# Mutations in a minibinder against an Acidovorax TNase-like domain-containing protein

Target, a TNase-like domain-containing protein from Acidovorax: MPLTTATLLCLVVAIHDGDSFRARCADVTRNEETFVAVRAIDAPEMRQPFGELSHKSLVNLCLIPQKVKLSNITVDVFGRTVADVECQGKDAATEQLRAGMAWYDPKVGLGYEALADVQLRAQAAGRGLWAQTSPLPPWDWRETRKKRP

Starting binder: EDEDEDEDEDEEEEEEKYGPRPRPRELVARLRALGITDEPAARALREQSRARPGLSRSTRLYVRVVGEVLLQ

Predicted complex (target, then binder):
């Protein structure tokens, strides 16, 4: 659940992958960058098939306009700011799912179940990563990476 | 082999996926700037840590230290 009801306006500095980015946000702490994770989705890893396309999708959605709005803000165990992210007036999680550029994360909890339907529609339409015969979700991809380069 | 799930490998996977974490005092300062009260934040992090299997020892320690800083 969110730790505050405040909205936070941020300027995107760089996109990390298809579901996370660094931003400078309108808070009182030194203009430091905040690492933001888009709630409810898990994007392909950068080295995973569609990882670079997923990254580029978020660049076009959130970095090009640069100005984004965070709401329902919380923090996770990794110290990331987790939020609903609005870019160009659109929900970033919804747009990444609609485009087939991320997976819905059912562990997100209550209130986000409608995003599963967005994913199902992208699957049925063969969009993005759903054009693959047997796409591997990022959590399974991470399990297959057991060795250091 | 089960050796592939070494704590060090879990920490590396976490950092690659989730990025660098802020120092505990920096995170707490950010939370306070957002108006987030200390005890609810500490509780939320602890609950998340308990609910997620496979977190590295380093991440579980981080949650504990952040909680300590929040409650100073």

All structures here are computed, and every statement about binding is a prediction drawn from their interfaces rather than a measurement.

## Step 1: E5G + P22D

The E5G + P22D substitutions greatly reduce predicted affinity for the target. Binder E5, in helix 1, has no stable contact, while loop residue P22 rests against target G79. The variant cannot be placed reliably. Glycine may weaken the helix and aspartate may loosen a loop that proline stiffens, but their effects are not separated.

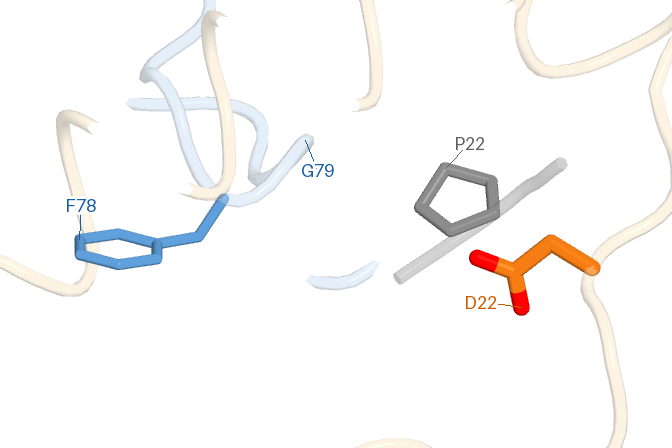
P22D laid onto the earlier pose near target F78 and G79, with the old side chain gray, the new one orange and target residues blue. The close-ups each come from a single predicted structure, whose polar contacts are dashed; the text counts only contacts that most of the models share.

## Step 2: D6E + R21K

In the prediction, the D6E + R21K variant binds more strongly than the running best, and it is carried forward. Binder position 6 has no stable contact as either residue. In the loop, R21 only grazes target F78, whereas K21 lies against it. Lysine's methylene chain may fit the ring better, although glutamate could also help by favoring helix 1.

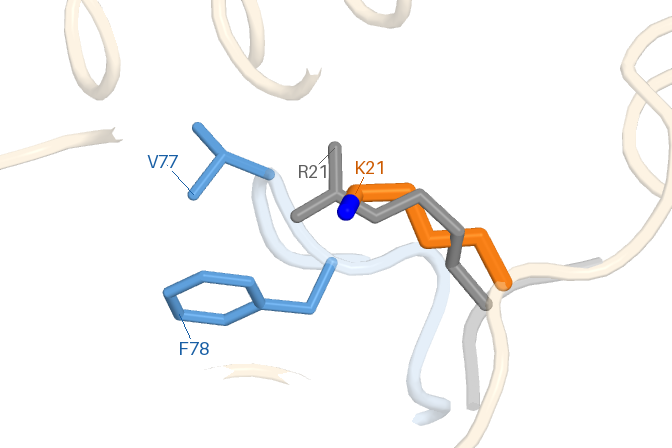
R21K beside target V77 and F78.

## Step 3: Y18F + K21E

The computed affinity of the Y18F + K21E variant is far lower than that of the running best. Binder Y18, in helix 1, contacts target F78 and R80, and K21 also meets F78. Removing the hydroxyl and reversing the charge leaves no dependable model of the complex, and either change could be responsible.

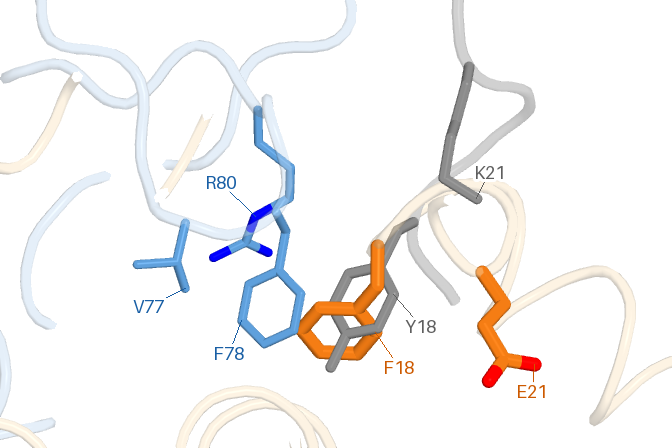
Y18F + K21E with target V77, F78 and R80.

## Step 4: Q48R + Y62F

The Q48R + Y62F substitutions sharply reduce predicted affinity. Binder Q48, in helix 3, hydrogen-bonds to the backbone of target V75 and V77, while Y62, in helix 4, only skims target V77, F78 and G79. No reliable pose emerges. The longer, charged arginine may be unable to replace those bonds, though Y62F is not tested alone.

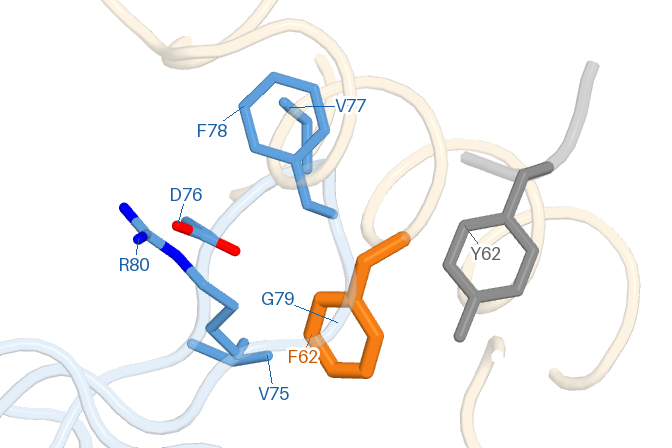
Y62F laid onto the earlier pose along target V75 to R80.

## Step 5: L31I

The L31I variant is expected to bind more strongly, and it becomes the running best. Both side chains at this helix 2 position contact target V75, and binder P40 gains a contact with target P2. Isoleucine's branching may suit the valine better, but the contacts do not clearly explain the gain.

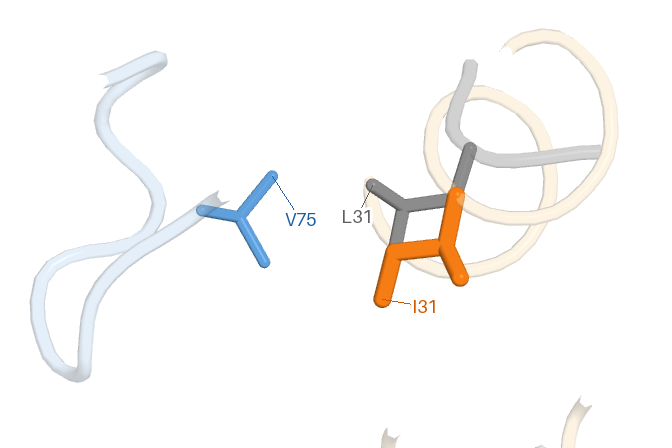
L31I beside target V75.

## Step 6: E14M

Compared with the running best, the E14M variant has much lower modelled affinity. In helix 1, methionine keeps glutamate's contact with target F78 and adds R80, but the binder shifts. Despite a new salt bridge from binder D10 to target K146, binder E16 and K17 lose their backbone hydrogen bonds to target H16. The extra contacts appear to come at the cost of this polar anchor.

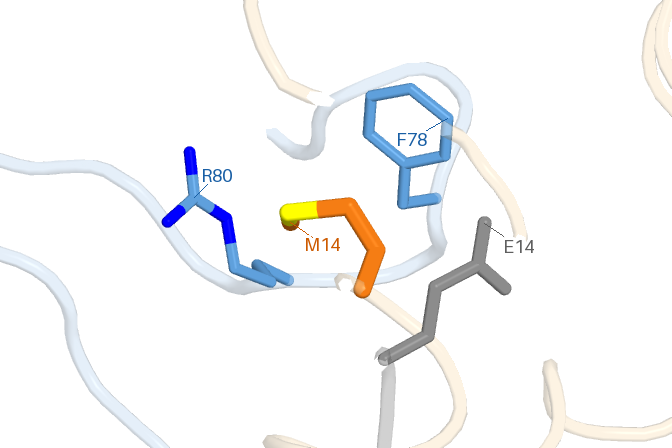
E14M with target F78 and R80.

## Step 7: S49L

The S49L substitution greatly reduces predicted affinity. Binder S49, in helix 3, only brushes target V77, whereas leucine presses against V77 and F78. The binder moves, losing the hydrogen bond from its R30 to target T34 and contacts with target M1 and P2. There may be too little room here for a larger side chain.

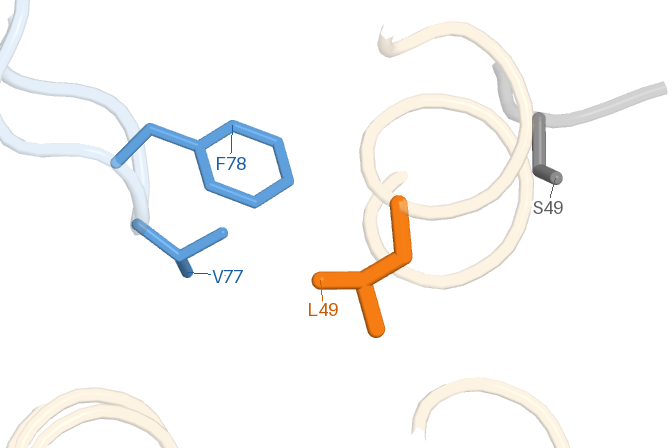
S49L near target V77 and F78, with the old binder laid onto the new pose.

## Step 8: L34F + A44L

The L34F + A44L variant is predicted to bind less strongly than the running best. In helix 2, phenylalanine retains leucine's contact with target I73 and adds L8 and T81. In helix 3, position 44 trades target M1 for L3 and T74. Binder R30 loses its hydrogen bond to target T34, and binder P40 leaves target P2, losses that may outweigh the added packing.

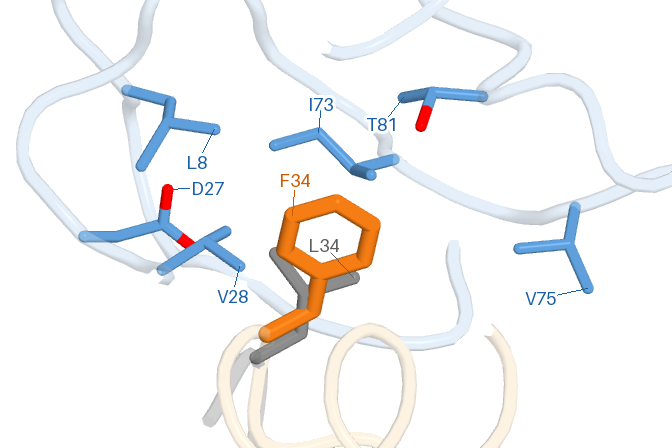
L34F among target L8, V28, I73, V75 and T81.

## Step 9: K17M + V63D

Predicted affinity is far lower for K17M + V63D, which yields no trustworthy pose. Binder K17, in helix 1, forms salt bridges with target D17 and E45 that methionine cannot make. Binder V63, in helix 4, contacts target V77, where aspartate would put a charge against a nonpolar surface. Either could disrupt the complex.

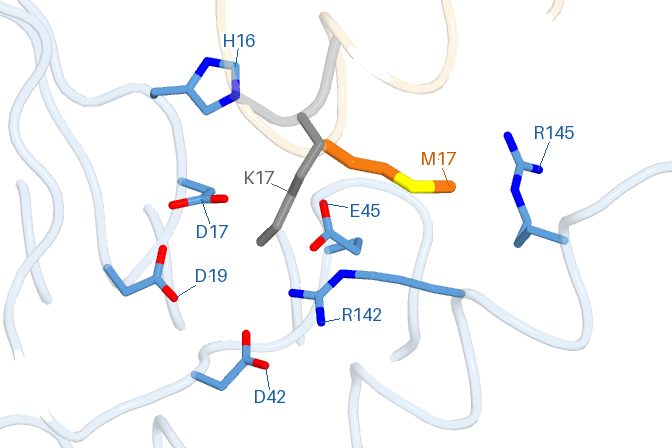
K17M near target H16, D17, D19, D42 and E45.

## Step 10: K17Y + V63Y

The K17Y + V63Y substitutions also steeply reduce predicted affinity, again without a reliable pose. Tyrosine removes the charge that binder K17 offers the target's acidic residues, and at position 63 it may be too bulky to sit against target V77.

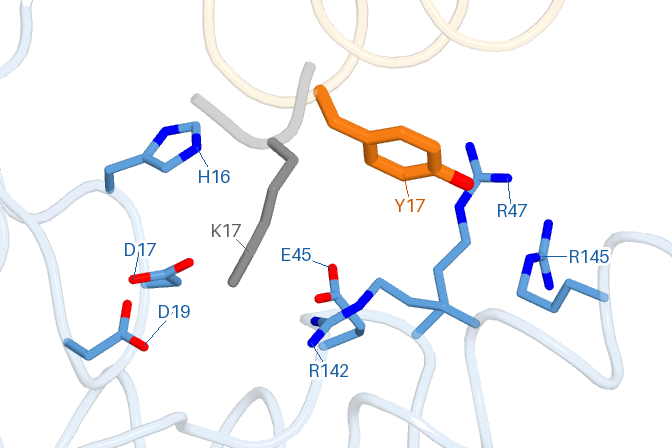
K17Y laid onto the earlier pose near target H16, D17, D19, E45 and R142.

## Step 11: E13I + L34F

The E13I + L34F variant is modelled as binding more strongly than the running best, and both mutations are kept. In helix 1, E13 hardly reaches target K146, whereas isoleucine lies along R145 and K146, probably against their aliphatic stems. Binder F34 gives up a backbone hydrogen bond to target T4 but nestles among target L8, V28, I73, V75 and T81. New salt bridges join binder E16 to target R145 and binder K17 to target D19.

The contrast with step 8 suggests that the partner mutation matters, but L34F is never isolated.

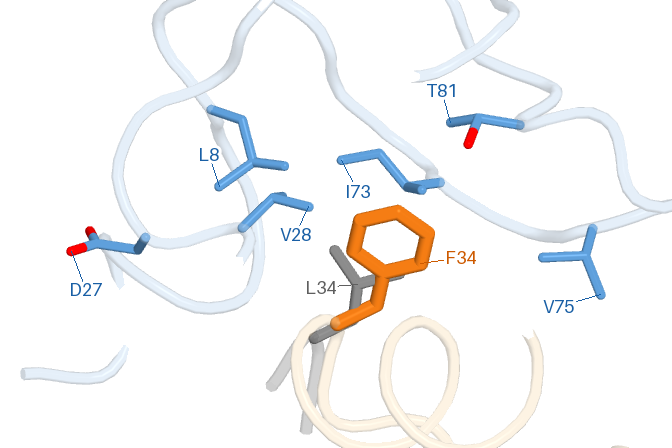
L34F surrounded by target L8, V28, I73, V75 and T81.

## Step 12: Q48W

The computed affinity of the Q48W variant is much lower than that of the running best. Tryptophan extends glutamine's contact with target V77 to F78, yet binder K17 loses its bonds to target H16 and D17. Together with step 4, this suggests that position 48 accommodates large side chains poorly.

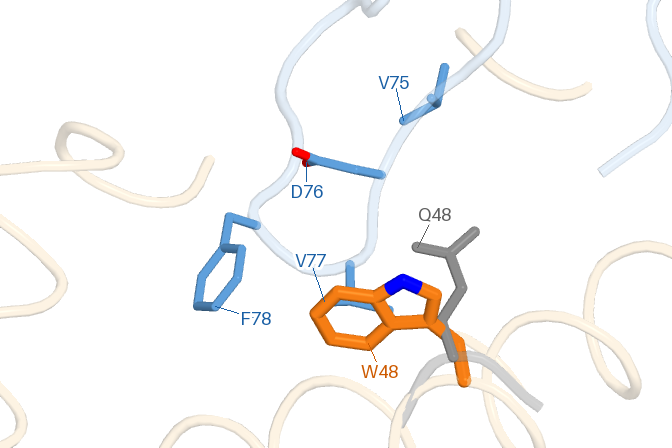
Q48W beside target V75 to F78.

## Step 13: K17Y + L27T

The K17Y + L27T substitutions are roughly neutral for predicted affinity and are not kept. Binder Y17 loses lysine's salt bridges to target D17, D19 and D42, but hydrogen-bonds to target R145 and removes a positive charge near target R142, which may compensate. In helix 2, threonine loosens leucine's contact with target V75 and G79. Since K17Y is tolerated here, V63Y is the likelier cause of the loss in step 10, although the backgrounds differ.

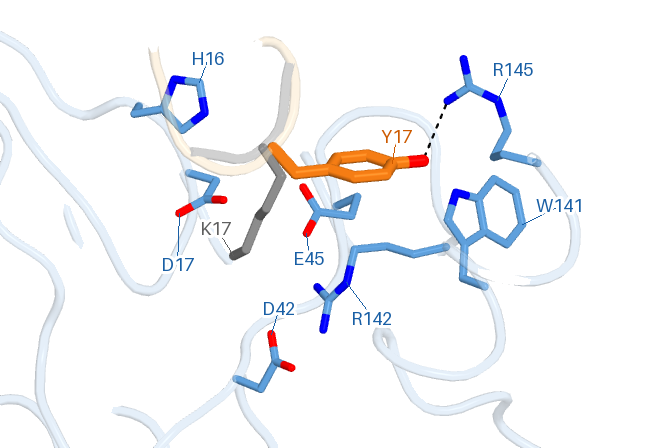
K17Y with target D17, D42, E45, R142 and R145.

## Step 14: K21Q

The K21Q variant is predicted to bind far less strongly than the running best. Glutamine makes only glancing contact with target F78, and the binder repositions: its K17 loses target H16 and D17, and its L27 leaves target V75. Of the residues tried at position 21, lysine appears to fit the ring best, perhaps through its slender chain and terminal charge.

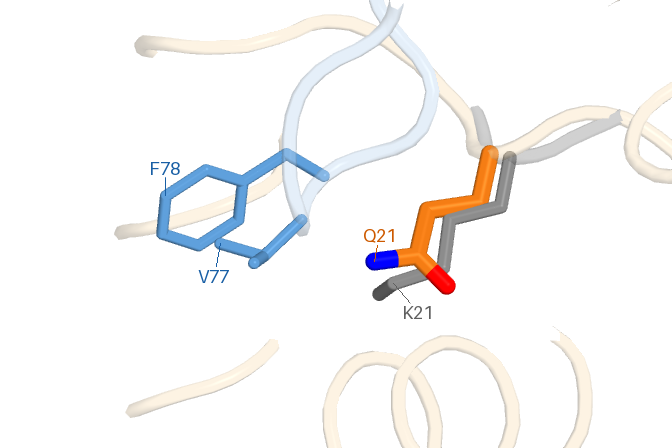
K21Q beside target V77 and F78.

## Step 15: E9R

Modelled affinity is about the same for E9R, so the running best is unchanged. Binder E9, in helix 1, has no lasting contact, while arginine touches target K146 and hydrogen-bonds to its backbone. Placing a positive charge by this basic stretch may offset the new bond.

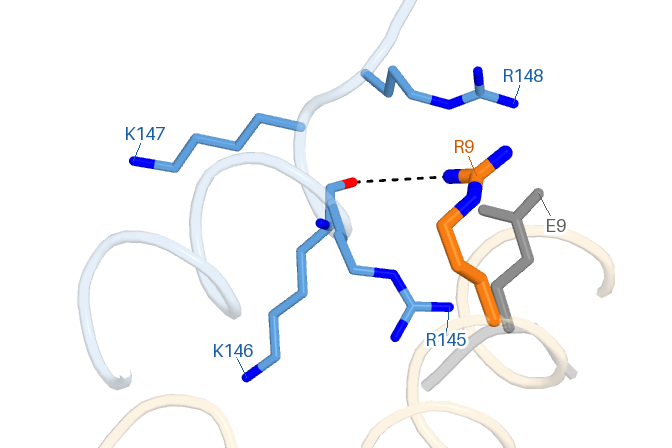
E9R near target R145, K146, K147 and R148.

## Step 16: E6M + L45V

The E6M + L45V substitutions greatly reduce predicted affinity. Binder M6 gains a contact with target R148. In helix 3, however, L45 sits against target V75 and D76, while the shorter valine scarcely reaches V75 and V77. Binder K21 also loses target F78. Weakened central packing is a plausible cause, though E6M may contribute.

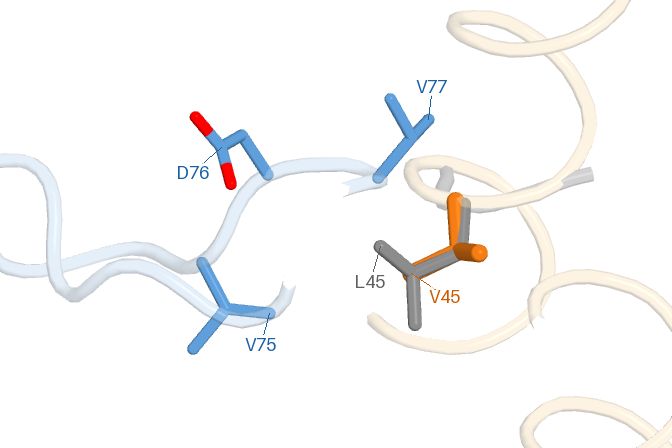
L45V beside target V75, D76 and V77.

## Step 17: L45F + T59Y

The L45F + T59Y variant is expected to bind much less strongly than the running best. Binder F45 trades target V75 for V77, and in helix 4, Y59 keeps threonine's contact with target F78 but loses V77. Binder E14 leaves target F78, and binder K17 loses target H16 and D17. One or both rings may crowd this surface.

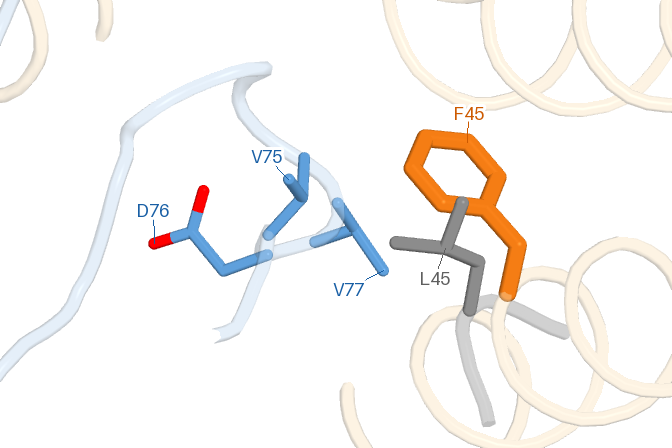
L45F beside target V75, D76 and V77.

## The final design

The best design overall comes from step 11 and carries D6E + E13I + R21K + L31I + L34F. Its interface is modelled with confidence, and its predicted binding is far better than that of the starting binder.

Final binder: EDEDEEEDEDEEIEEEKYGPKPRPRELVARIRAFGITDEPAARALREQSRARPGLSRSTRLYVRVVGEVLLQ

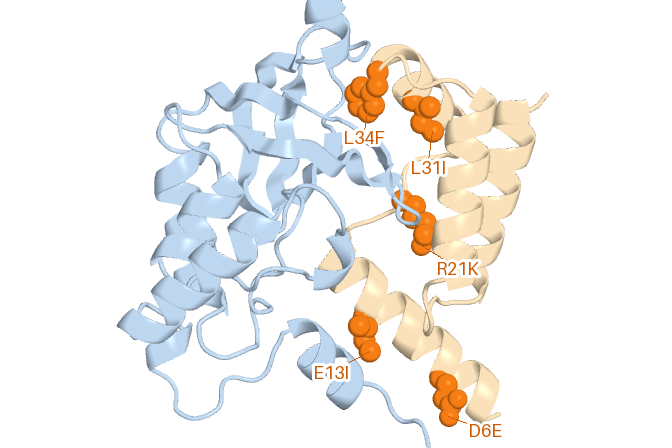
The final complex, with the target pale blue, the binder pale orange and side chains that differ from the start as orange spheres.

## What the predictions favor

The interface centers on target V75 to R80. The predictions favor moderately sized aliphatic residues against target V75 (binder L27, I31 and L45) and V77 (binder L55 and V63, alongside Q48 and T59). Target F78 is surrounded by binder residues including E14, Y18 and K21, with lysine preferred at position 21. Binder F34 suits the largely nonpolar patch around target L8, V28 and I73, at least when paired with I13 against target R145 and K146.

A polar anchor completes the site. Binder E16 and K17 make backbone hydrogen bonds with target H16, E16 pairs with target R47 and R145, and K17 pairs with target D17, D19 and D42, although tyrosine at 17 is tolerated in one combination.

The predictions disfavor extra bulk at binder positions 48 and 49, methionine at 14 and glutamine at 21. Changes at 45, 59 and 63 also fare poorly, though only paired mutations test them. Added contact around target V77 and F78 repeatedly coincides with lost bonds elsewhere, so the favored side chains fit this surface while leaving the polar anchor in place.